A protein surface that mixes strands, oily side chains and charged groups poses a chemical problem: a binder must displace water from the nonpolar parts while giving any polar group it buries a new partner. Here that surface belongs to a PRC-barrel domain-containing protein from unclassified Candidatus Bathyarchaeota, and the binder is an 85-residue helical minibinder.

Target sequence: MKSKEFMDKDVYVEDEKIGKIKEIGIDPGDWKVTHLEVELTKDIAGSVLGARKGGVRNMLDTSALESGVARWTDRGLNIRVPKAELHAYLKPVVET

Starting binder: SSSSGNEWIRFDDIEDELLRGAAEIILAVNFFGPDQIPEIIREARYYIDELEEKYKREGSERAKELAKALKKMLKQLKELEEALS

Computed backbone of the complex, before any changes:
Amino acid sequence: MKSKEFMDKDVYVEDEKIGKIKEIGIDPGDWKVTHLEVELTKDIAGSVLGARKGGVRNMLDTSALESGVARWTDRGLNIRVPKAELHAYLKPVVET
Amino acid sequence: SSSSGNEWIRFDDIEDELLRGAAEIILAVNFFGPDQIPEIIREARYYIDELEEKYKREGSERAKELAKALKKMLKQLKELEEALS
Repeated sequence: MKSKEFMDKDVYVEDEKIGKIKEIGIDPGDWKVTHLEVELTKDIAGSVLGARKGGVRNMLDTSALESGVARWTDRGLNIRVPKAELHAYLKPVVET
Repeated sequence: SSSSGNEWIRFDDIEDELLRGAAEIILAVNFFGPDQIPEIIREARYYIDELEEKYKREGSERAKELAKALKKMLKQLKELEEALS
């Protein structure tokens, strides 16, 4: 199993593509996935987060994977929530 | 600038092949689910042995911690496999 099998894969909500996985963060102390960075489509960034442009990166926490809210499927990662609740599972990438 | 002091690393930046391969086993459990359990168990045992040897030989704390994480995961996967049999 290789990391490229889930890099650049699509992310879906309610049969709508919302973005692509662009990066995986790992805690080197316990080697857990900390987050997935998802590059959002223009439509989703606008309608869900109020962003003016697409390409916005947001973090999907590992809690969504552990709870089964986000599950891997044949077409990519599927987030099993209503679109209106999607913002609760996506956090903005924090600039430092 | 010292802004790179975060507590996580990018998976794509792991250059050591042994550490990268071990991390891929952990990712497989998180992303592909338990339908690959028998293969994941076999690979985890191999990487645990190799990581422990790397720690003994080179003092690699990352290898030690990754071996520990794989052992915990392996125990949980074996319990799940028995429950599914």

All structures and outcomes here are computed predictions, not laboratory measurements. Each mutant is made from, and compared with, the best design so far, called the parent sequence.

Q: What does S3L do in the binder's opening loop?

A: No change in binding is predicted, so the parent sequence stays. Neither serine nor leucine makes steady contact with the target, leaving the added hydrocarbon no evident job.

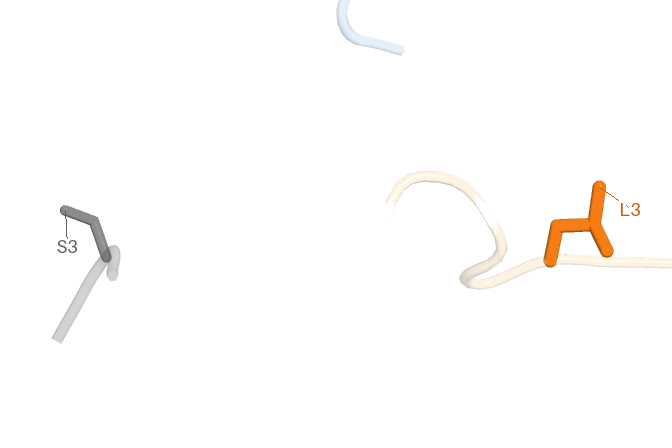
S3L is shown with no target residue nearby; in close-ups, old side chains are gray, new ones orange and target residues blue. In every panel, a dashed line is a polar contact in that particular model; the text goes by what most predictions agree on, which may be fewer bonds.

Q: How does I9M, further along that loop, fare?

A: The edit is expected to be neutral and is not kept. Both residues pack against target I26, P28 and W31 and share a backbone hydrogen bond with I26. That bond needs no particular side chain, and the two nonpolar groups appear to serve equally well.

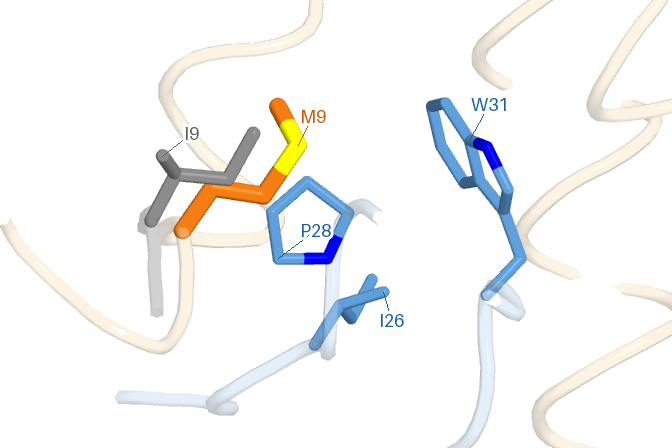
I9M is shown beside target I26, P28 and W31.

Q: What happens with N30Q in helix 1?

A: It is predicted to improve binding, and this mutant becomes the parent sequence. Asparagine only rests against target V33. Glutamine packs against target K32 and V33 and hydrogen-bonds to the backbone of W31 and V33. Its extra methylene probably brings the amide within reach of the strand.

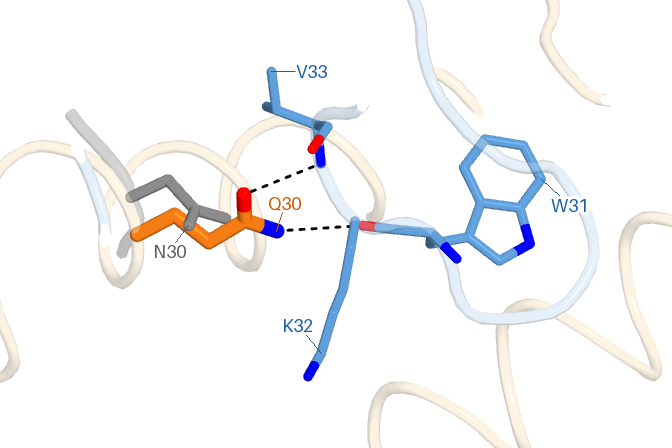
N30Q appears with target W31, K32 and V33.

Q: What comes of pairing L27F in helix 1 with G33P in the following loop?

A: The pair brings a predicted gain and is carried forward. Leucine contacts target F6 and I26, whereas phenylalanine reaches F6, I24, V33 and W72, a hydrophobic patch that plausibly suits a broad ring. Proline only grazes target R71 and W72, where glycine has no steady contact, but it may stiffen the loop. Neither edit can be credited alone.

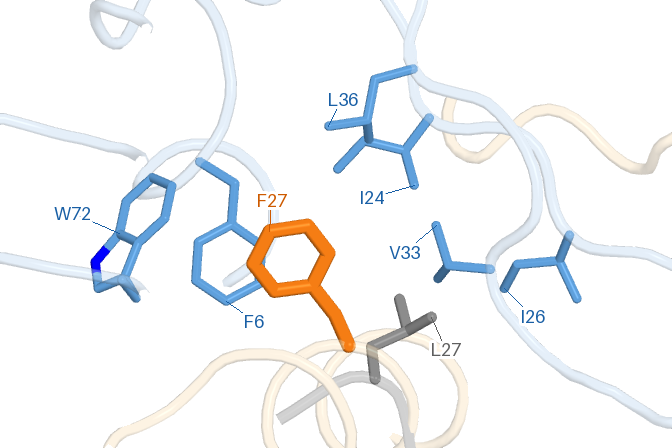
L27F is shown among target F6, I24, I26, V33, L36 and W72.

Q: How does E17V in helix 1 compare?

A: It is expected to hurt and is dropped. Neither residue steadily touches the target. Binder E65 loses its contact with target W31, but the contacts offer no direct explanation.

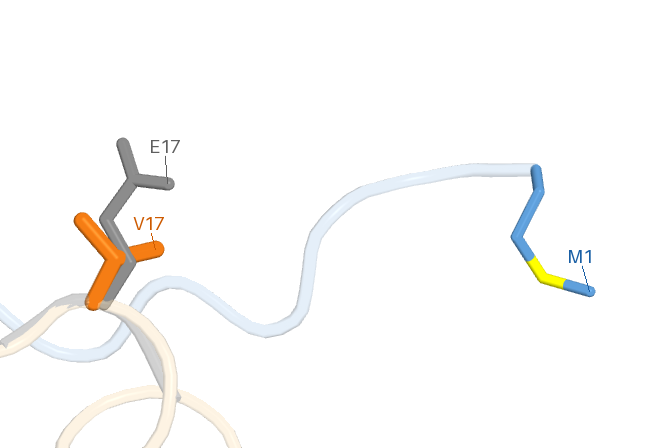
E17V is drawn with target M1.

Q: What do S2N, W8Y and D12S do together in the opening loop?

A: They are expected to help, and all three enter the parent sequence. Binder D12 holds a negative charge close to target E23. Serine removes that charge, keeps the backbone hydrogen bond to E23 and adds one from its side chain. Tyrosine retains tryptophan's packing against target G25 and M59 but loses H35, while binder position 2 stays out of contact. Relief of repulsion is a plausible cause, though no edit is isolated.

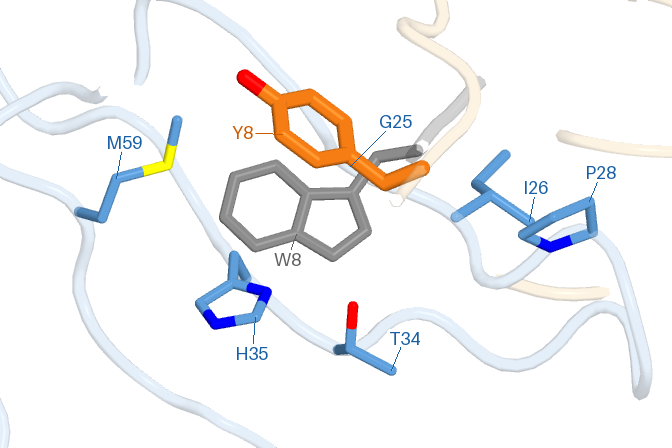
W8Y appears with target residues including G25, H35 and M59.

Q: What follows from Q30D and P33G, around the end of helix 1?

A: The result is a predicted loss, and neither is kept. Aspartate gives up glutamine's packing and hydrogen bond at target V33, merely brushing K32, A70 and R71. It is shorter and cannot donate a hydrogen bond to a backbone carbonyl, which may explain the loss. Glycine, which skims target R71, may also loosen the loop.

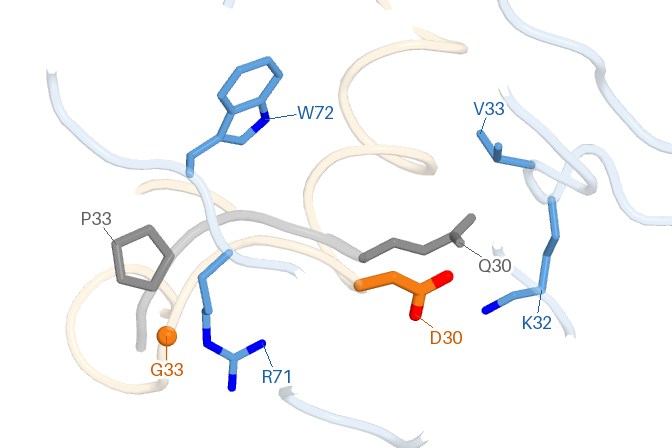
Q30D and P33G are shown with target K32, V33, R71 and W72.

Q: How does F31W in helix 1 fare?

A: It is predicted to impair binding, so phenylalanine stays. Tryptophan keeps the packing against target V33, T62, A70 and L77 and the backbone bond to W72, and adds L36. However, binder F27 loses target W72, and binder E24 loses its bond to the target S3 backbone. The larger ring may fit only by disturbing its neighbours.

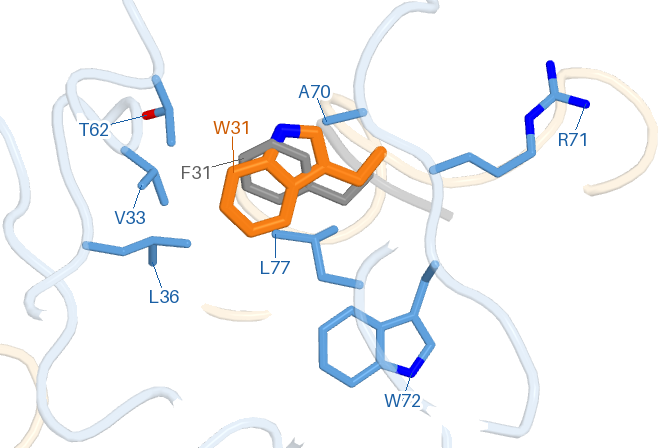
F31W is drawn among target residues including V33, L36, T62, W72 and L77.

Q: What about F11R in the opening loop with Q30K in helix 1?

A: A large loss is predicted, and the mutant is discarded. Arginine preserves phenylalanine's backbone bonds and packing against target I24, even adding a hydrogen bond to S3, but puts a charge beside nonpolar surface. Lysine trades glutamine's hold on target V33 for contact with T62. Binder R10 also loses its salt bridge to target E23. Either edit could be responsible.

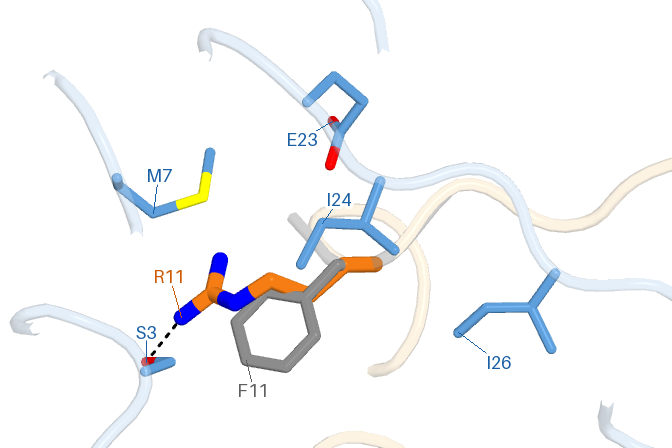
F11R appears with target S3, M7, E23, I24 and I26.

Q: What is the effect of F11E, F27L and F32A, in and around helix 1?

A: Together they are expected to hurt badly, and none is retained. Alanine loses all of phenylalanine's packing against target M1, F6 and W72. Leucine still reaches the hydrophobic patch but loses target I24, while glutamate keeps its backbone bonds yet brings negative charge near target E23. The binder also shifts on the target. Removing three rings probably weakens the nonpolar interface, though their shares are unclear.

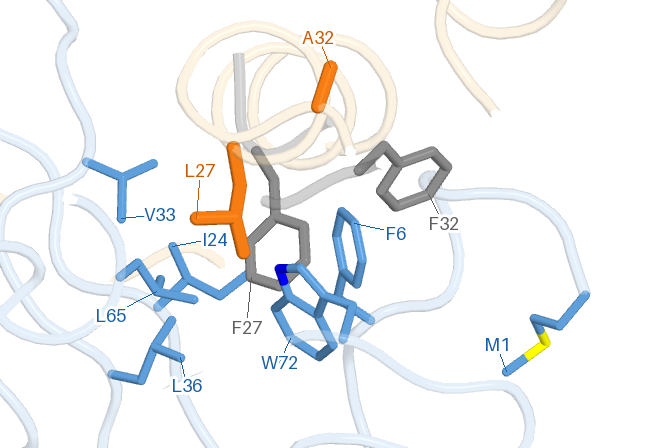
F27L and F32A are shown with target residues including M1, F6, I24 and W72.

Q: What does L18A do in helix 1?

A: It gives a predicted gain and joins the parent sequence. Neither leucine nor alanine has a steady target contact. Binder I26 newly touches target K32, so the helix may settle differently, but the contacts leave the cause uncertain.

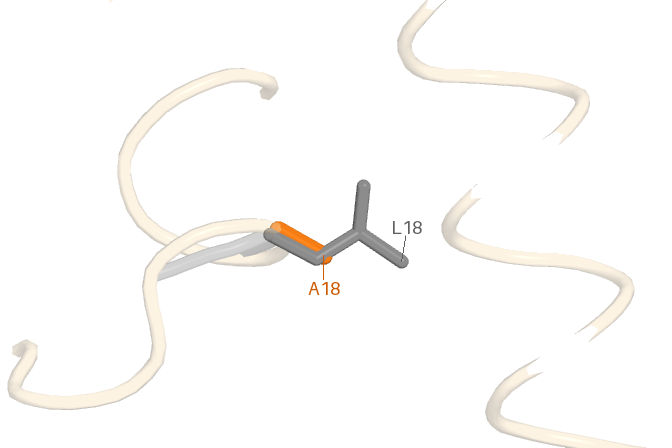
L18A is shown with no target residue close enough to draw.

Q: How do E24L in helix 1 and E65R in helix 3 fare together?

A: They are predicted to impair binding severely and are set aside. Binder E24 lies against target M1, K2, S3 and F6, hydrogen-bonding to the backbone and side chain of S3. Leucine cannot make those bonds and touches only M1 and S3. Arginine loses the contact binder E65 has with target W31. Both losses may contribute.

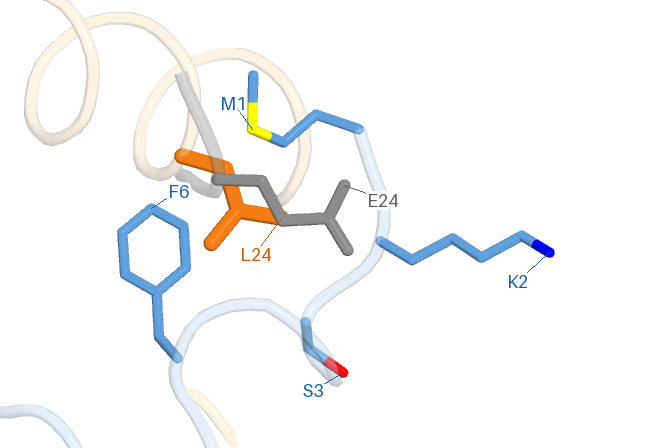
E24L appears beside target M1, K2, S3 and F6.

Q: What happens with F32V in the loop after helix 1?

A: This edit alone causes a large predicted loss and is rejected. Phenylalanine spans target M1, F6 and W72, while valine just grazes R71. Like alanine earlier, it seems too short to cover this largely aromatic surface.

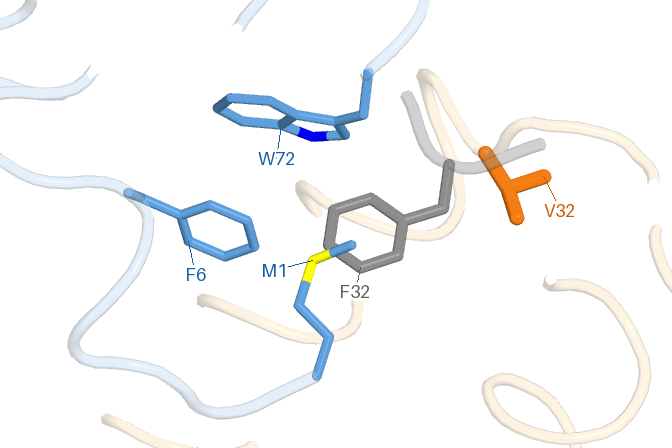
F32V is drawn with target M1, F6 and W72.

Q: How does E43W in helix 2 compare?

A: Predicted binding is about the same, so the parent sequence stands. Both residues pack against target M1, but tryptophan lacks glutamate's hydrogen bond to its backbone. That bond may be worth little, or the ring may compensate.

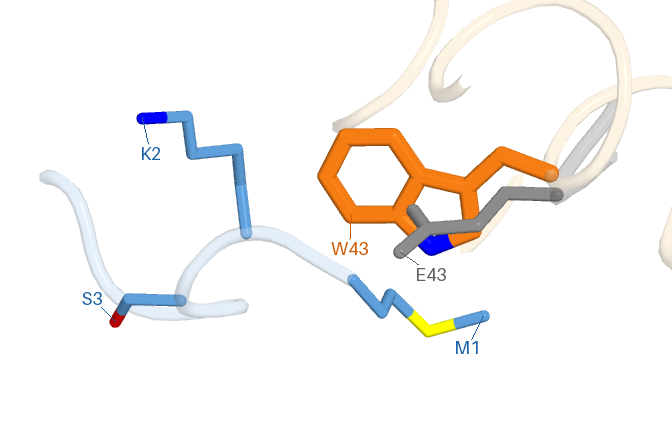
E43W is shown near target M1, K2 and S3.

Q: What comes of A28Y, K56R and E65R, in helices 1, 2 and 3 respectively?

A: The combination is expected to hurt greatly and is not kept. Unlike alanine, tyrosine engages target W72, through packing and a backbone hydrogen bond. Binder position 56 remains out of contact, and R65 again loses target W31. Binder F11 also loses target S3 and I26, so the new contact may come at the expense of established ones.

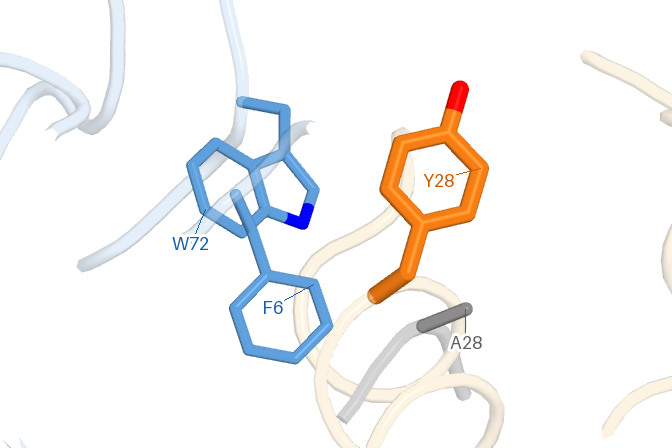
A28Y appears with target F6 and W72.

Q: What does A28Y do by itself?

A: It is predicted to impair binding, though less than the triple mutant, and alanine stays. Tyrosine now only brushes target S3, while binder F32 loses target M1 and F6, and binder F11 loses target I26. Its bulk probably disturbs nearby packing. The triple mutant's larger loss suggests a further cost from K56R, E65R or both.

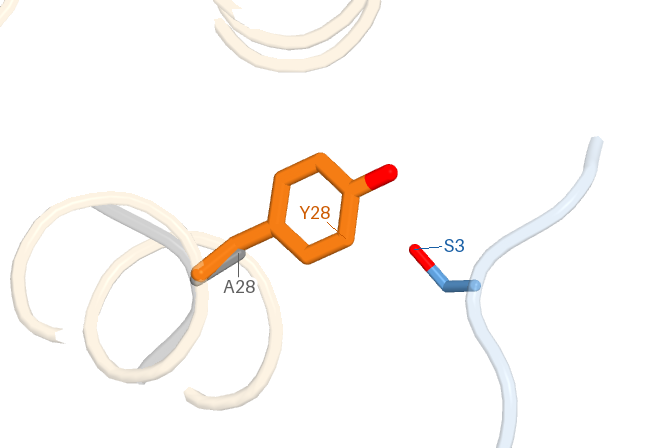
A28Y is shown beside target S3.

The best design overall carries S2N, W8Y, D12S, L18A, L27F, N30Q and G33P. It shows a large predicted gain over the start, and its interface is modelled with confidence.

Final binder: SNSSGNEYIRFSDIEDEALRGAAEIIFAVQFFPPDQIPEIIREARYYIDELEEKYKREGSERAKELAKALKKMLKQLKELEEALS

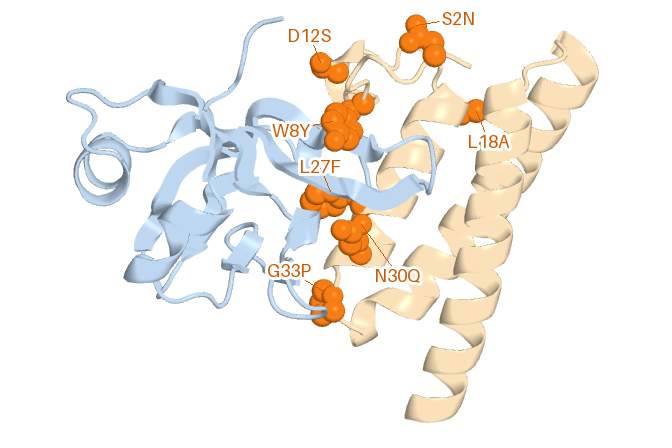
The final complex shows the target in pale blue and the binder in pale orange, with side chains that differ from the start as orange spheres.

The predictions favor a binder that pairs its backbone at positions 9 and 11 with target I26 and I24, and covers the hydrophobic surface around target F6, V33 and W72 with phenylalanines at 27, 31 and 32. Isoleucine or methionine serves at binder position 9, and helix 3 lies against target W31. Among polar groups, they favor glutamine at 30 to reach the target V33 backbone. Combined edits also support, less directly, binder F11, glutamate at 24 for target S3, and uncharged serine at 12 beside target E23.

The predictions disfavor small side chains at binder position 32, extra bulk at 28 or 31, and valine at 17. On the evidence of combined edits only, they also argue against charges at 11 or 30, leucine at 24 and arginine at 65.